# A Minibinder and Its Interface with an AMMECR1 Domain-Containing Protein

The starting design is a 65-residue, four-helix minibinder that sits across helices, strands and loops of a bacterial AMMECR1 domain-containing protein.

Target sequence: MSREPLSEEERRLLLQLARRSIEAAVNGKPLPEIRAEDYPARLFEPGVCFVTLTDARGELRGCVGALEAYQPLVEDVREHAVAAALEDYRFPPVRPHEVDHLKIEISRLTPPRPLPYENPEDLPRLLRPHVDGVILRDGIRRATFLPQVWEKIPNPEEFLSHLCQKMGAPASLWRKKKLDVYTYEVEEFHE

Starting design: NKMVEELVKMLEAGVSMLRILRTIKKYAGDEEFYEEAAKFLKENGLYFILEMLEVIRERVKKEKQ

Binder helix 2 lays L18 against the target's V64, E79, A83 and E87, and L21 against E87 and Y89, while its R22 forms salt bridges with both glutamates. In the preceding binder loop, V15 makes a backbone hydrogen bond to target R142, and S16 rests on target A66.

Binder L11, E12 and F40 gather around target I140, with binder L46 against the neighboring R141. From helix 4, M52 and V55 contact target Y89, and R59 hydrogen-bonds to that tyrosine's backbone.

All structures and outcomes here are computed predictions, with no binding measurements behind them. Each mutant carries binder edits made on the best design so far and is compared with it.

## The binder's loops and helix 2

G14D scores below the starting design and is dropped. The glycine only grazes target R142, and with aspartate the binder cannot be placed reliably. An acid near an arginine might look attractive, but glycine allows tight spacing and backbone angles that other residues tolerate poorly, and this loop may need either.

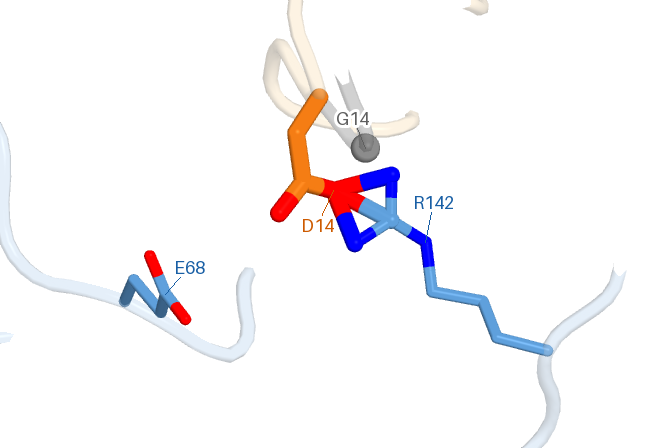
G14D near target E68 and R142, with the old side chain in gray, the new one in orange and target residues in blue. These views use one predicted model apiece and draw its polar contacts as dashes; the text goes by what most predictions agree on, which may be fewer bonds.

E12D+L46Y scores far below the starting design. Before the edits, E12 lies against target I140 and L46 against target R141; afterward, no dependable arrangement is predicted. Aspartate shortens one side chain's reach while tyrosine adds bulk to the other, and this mutant alone cannot separate their effects.

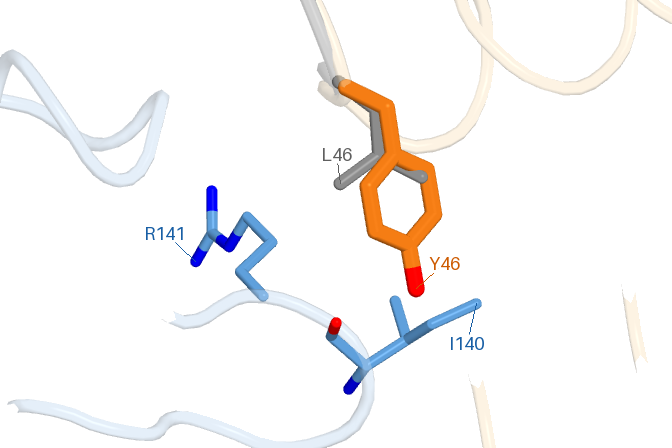
L46Y beside target I140 and R141, with the mutant laid onto the earlier design's pose.

L21H scores above the starting design and becomes the best design so far. Leucine contacts target E87 and Y89, whereas histidine in this model keeps only E87. A polar ring may be a better neighbor for the glutamate than a purely nonpolar side chain, although no new hydrogen bond appears to support that reading.

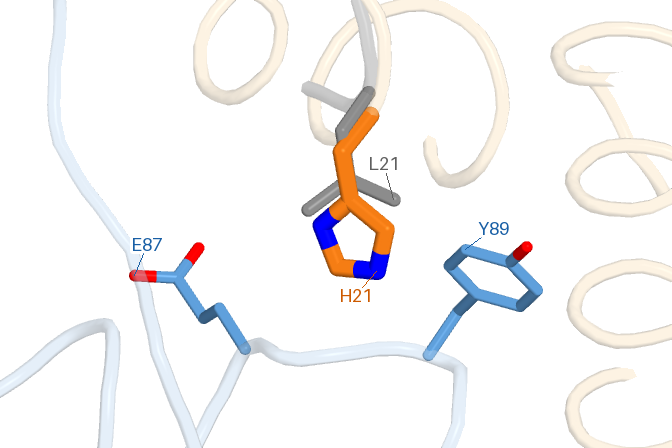
L21H with target E87 and Y89.

With L18V+F40D, the mutant scores far below the L21H design. L18 had fitted against target V64, E79, A83 and E87, and F40 against target I140, but the binder's position is now uncertain. Valine may be too short for the first patch, and aspartate brings a charge to a nonpolar contact at the second. Either could account for the loss.

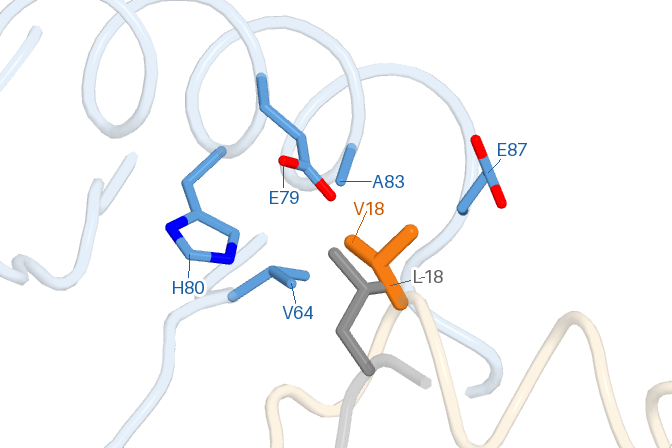
L18V among target V64, E79, H80, A83 and E87.

## Around the target's I140 and Y89 loops

L46A scores below the best design so far. In that design the leucine covers both target I140 and R141, which alanine scarcely reaches. Binder E12 also loses its contact with I140, while binder R59 gains a hydrogen bond to the backbone of target F91. The new bond apparently does not repay the lost packing.

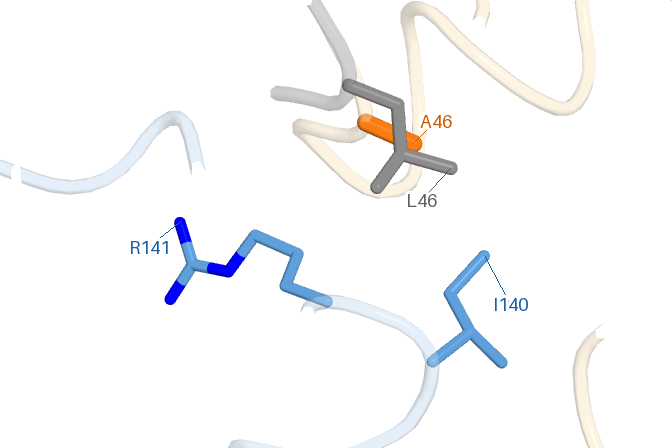
L46A next to target I140 and R141.

The pair N44D+V55M scores far below the L21H design. N44 originally brushes target I140 and R141, and V55 sits against target Y89; the mutant has no well-defined placement. A new charge at one patch and a longer, more flexible side chain at the other arrive together, so the cause remains open.

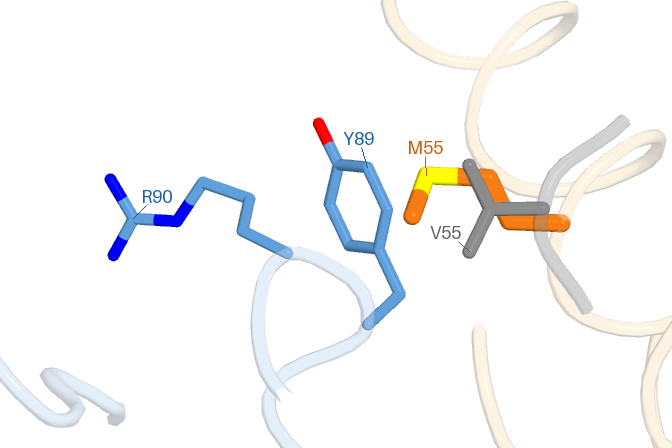
V55M beside target Y89 and R90.

L46Y, this time alone, scores far below the best design so far. The leucine's contacts with target I140 and R141 give way to an unreliable complex, showing that this edit does harm without E12D. Since alanine also loses, position 46 seems to need a medium-sized nonpolar side chain, long enough to reach but less bulky than tyrosine.

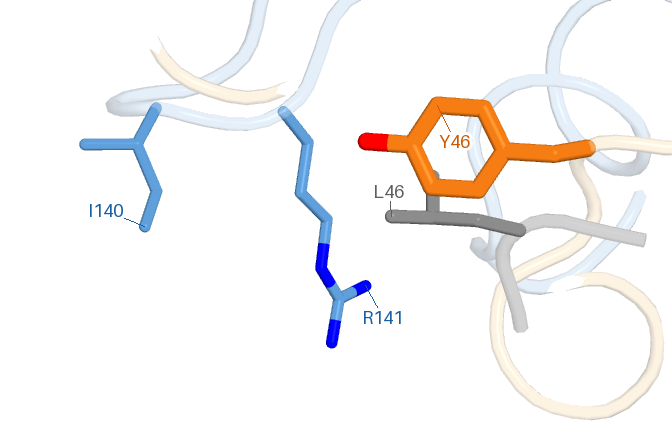
L46Y with target I140 and R141.

## Beside the target's A66, Y70 and Y89

S16D scores above the L21H design and is carried forward. Aspartate rests on target A66 just as serine does. The difference appears at binder R19, which now lies against target Y70, hydrogen-bonds to it and forms a salt bridge with target E79. The aspartate may help orient this arginine or steady the start of helix 2, where a negative charge is often favorable.

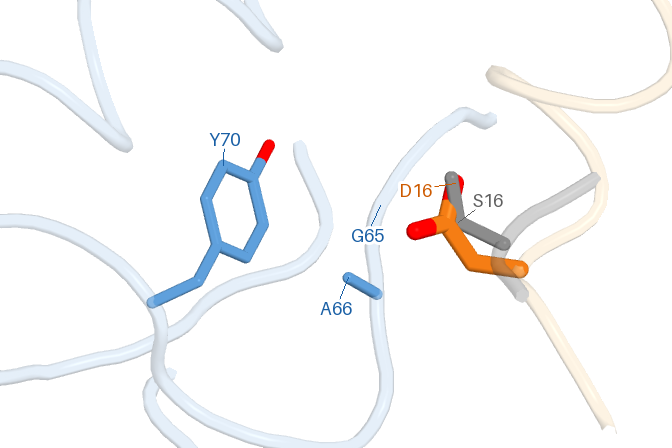
S16D near target G65, A66 and Y70.

D16H+R22L scores far below the best design so far, which now holds L21H+S16D. D16 had contacted target A66, and R22 had paired with target E79 and E87; after the edits, the prediction settles on no trustworthy position. Leucine cannot form those salt bridges, a plausible cost, but R22L is never tested alone.

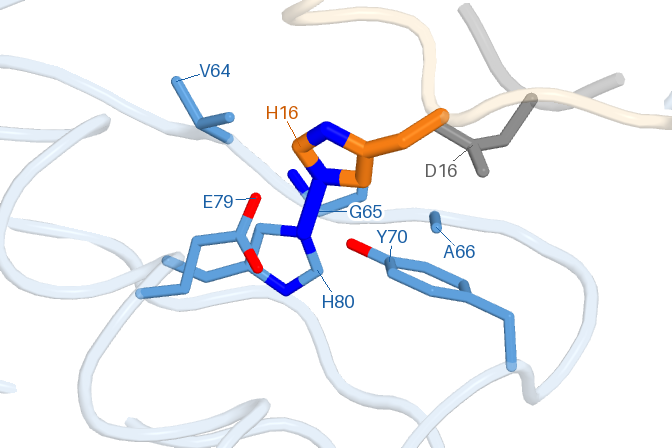
D16H with target V64, G65, A66, Y70, E79 and H80.

The single edit M52V also scores far below the best design so far. Valine still contacts target Y89, as methionine does, but binder I56 loses its own contact with that tyrosine. Methionine's long, flexible chain may let helix 4 fit around the ring in a way that short, branched valine cannot.

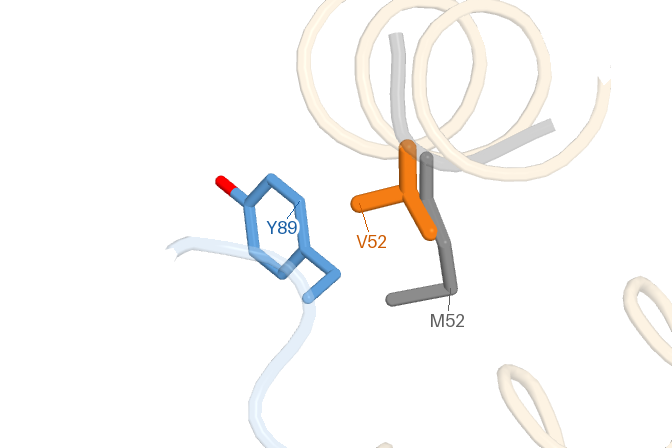
M52V against target Y89.

D16E gives a mutant that scores far below the best design so far. Both acids lie against target A66, so the contacts do not explain the drop. Because the charge is unchanged, the benefit of aspartate probably depends on its shorter length or its geometry.

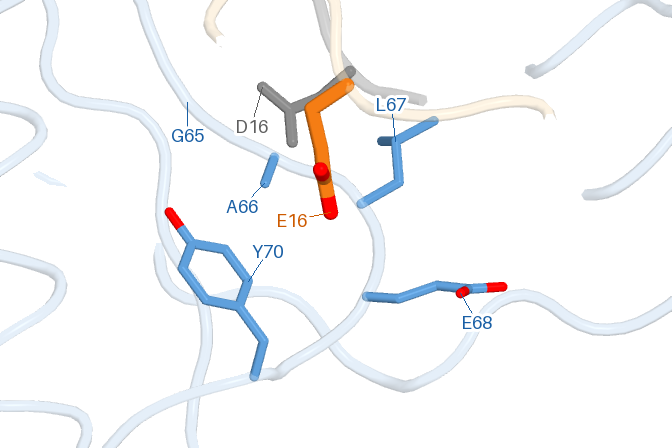
D16E alongside target G65, A66, L67, E68 and Y70.

D16H+H21Q scores below the best design so far. H16 keeps target A66 and adds Y70. H21, which touches both target E87 and Y89 in the current best, becomes a glutamine that retains Y89 and hydrogen-bonds to the E87 backbone. Meanwhile, binder R19 loses its packing and hydrogen bond with Y70, and binder E51 loses contact with Y89. H16 may displace R19, though the two edits are not separated. The milder loss than with D16H+R22L is consistent with an important role for R22.

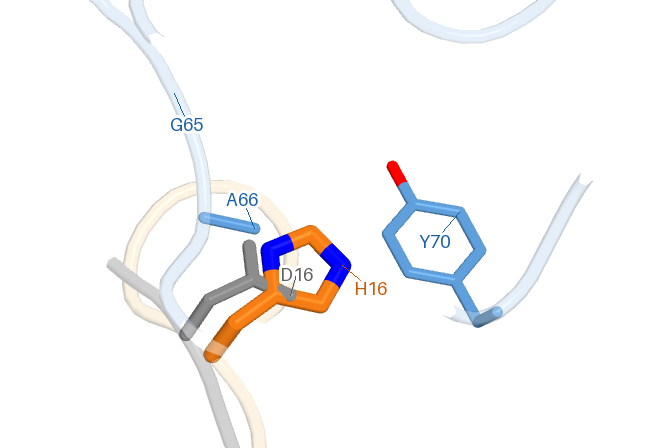
D16H beside target G65, A66 and Y70.

## The faces of helices 4 and 2

F48E+V55I scores above the best design so far, and both edits are kept alongside L21H+S16D. Position 48 changes partners, from target Y89 with phenylalanine to target K166 with glutamate, while I55 keeps valine's contact with Y89. Binder Y47 gains a contact with target G168, and binder E51 loses its packing against Y89.

Glutamate may suit the lysine's positive charge, although no salt bridge is seen, and isoleucine offers the tyrosine more nonpolar surface. The credit belongs to the pair, since neither edit is tried alone.

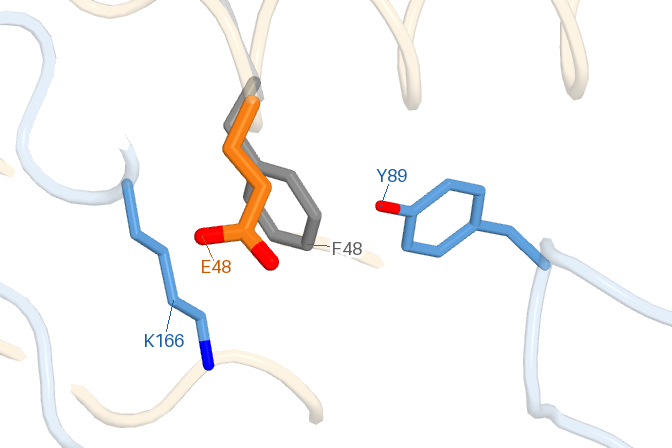
F48E with target Y89 and K166.

L18Q scores far below this new best. Glutamine keeps leucine's contacts with target V64 and A83 and adds a hydrogen bond to target H80, but it gives up E87, and binder Y47 leaves target G168. Burying a polar amide probably costs more than the hydrogen bond returns, suggesting that this site prefers a nonpolar occupant.

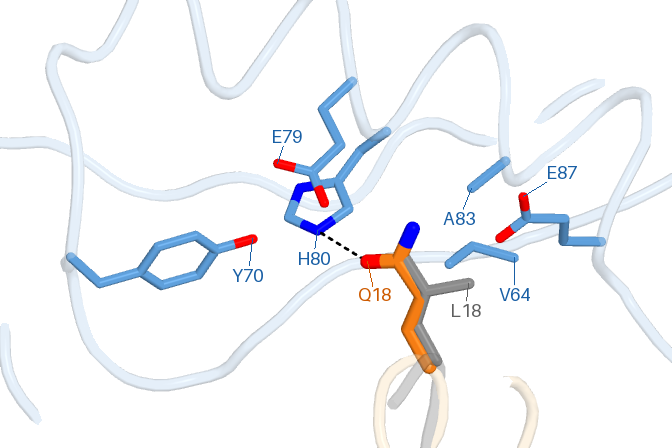
L18Q among target V64, Y70, E79, H80, A83 and E87.

The mutant R19W+E51I scores below the best design so far. Arginine lies against target Y70, which tryptophan only skims, and position 51 goes from a faint touch on target Y89 to no consistent contact. Binder D16 gains a hydrogen bond to the backbone of target L67. Weaker contact with Y70 may outweigh that gain, but E51I could also contribute.

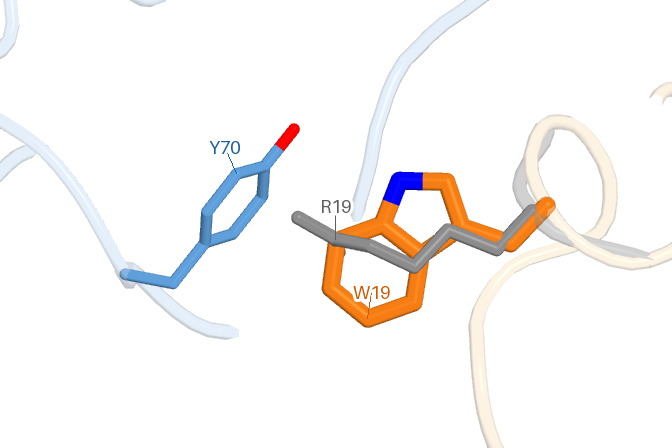
R19W next to target Y70.

## Near the target's R142 and Y89

G14I scores far below the best design so far. Glycine makes only glancing contact with target R142, yet replacing it leaves the binder without a reliable placement. Both an acidic and a nonpolar replacement lose here, which points to a need for glycine's small size or backbone freedom.

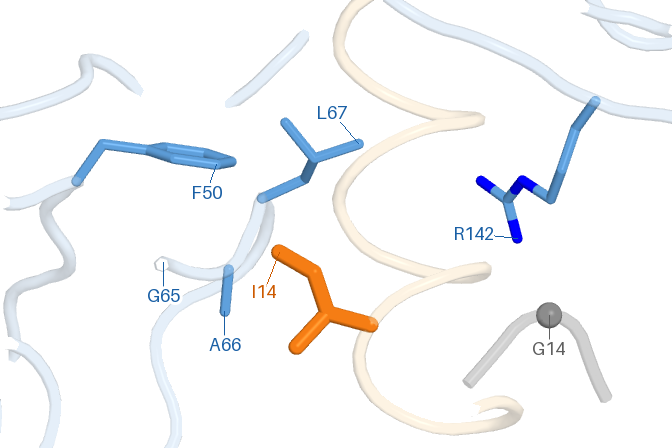
G14I laid onto the earlier design's pose, with target F50, G65, A66, L67 and R142.

E51L scores about level with the best design so far and is not carried forward. Glutamate and leucine alike just brush target Y89. Exchanging a charged side chain for a nonpolar one with so little effect suggests that position 51 contributes little to this interface.

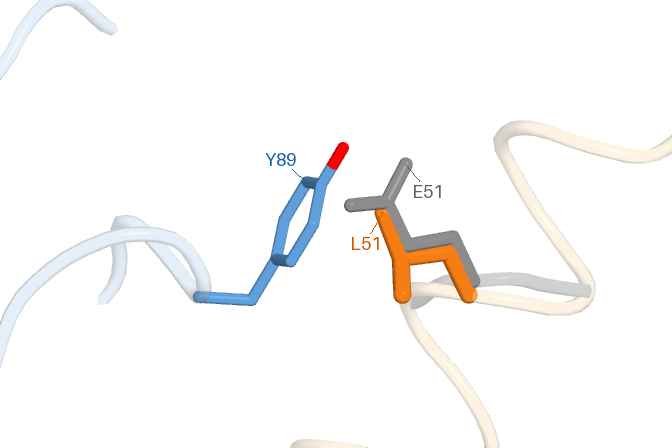
E51L beside target Y89.

## The whole interface

The best design overall carries S16D+L21H+F48E+V55I. It scores far above the starting design, and its interface is predicted with confidence.

Final design: NKMVEELVKMLEAGVDMLRIHRTIKKYAGDEEFYEEAAKFLKENGLYEILEMLEIIRERVKKEKQ

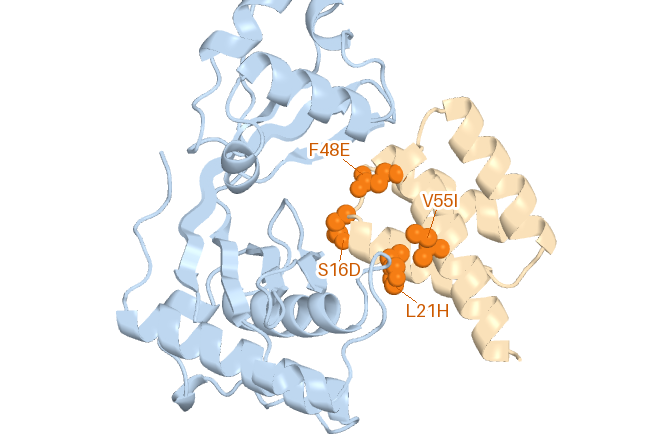
The final complex, with the target in pale blue, the binder in pale orange and the side chains that differ from the start as orange spheres.

Along binder helix 2, the predictions favor a nonpolar contact with polar neighbors. L18 fits against target V64, A83 and E87, positively charged R22 pairs with target E79 and E87, H21 meets target E87 and Y89, and R19 lies on target Y70. In the preceding binder loop, they favor glycine at 14 and the short acid aspartate at 16.

Two further patches carry the modelled interface. Target I140 is surrounded by binder L11, E12, F40 and L46, with leucine the best fit tried at 46. Target Y89 is met by the nonpolar binder residues M52, I55 and I56, while binder R59 hydrogen-bonds to the backbone of target Y89 and F91. Binder Y47 and E48 extend the contact to target G168 and K166, respectively.

The predictions argue against replacing the binder's G14, lengthening the acid at 16, putting a polar amide at 18, shortening M52 to valine, or using alanine or tyrosine at 46. They also favor keeping R19, R22 and F40, though that evidence comes only from paired edits.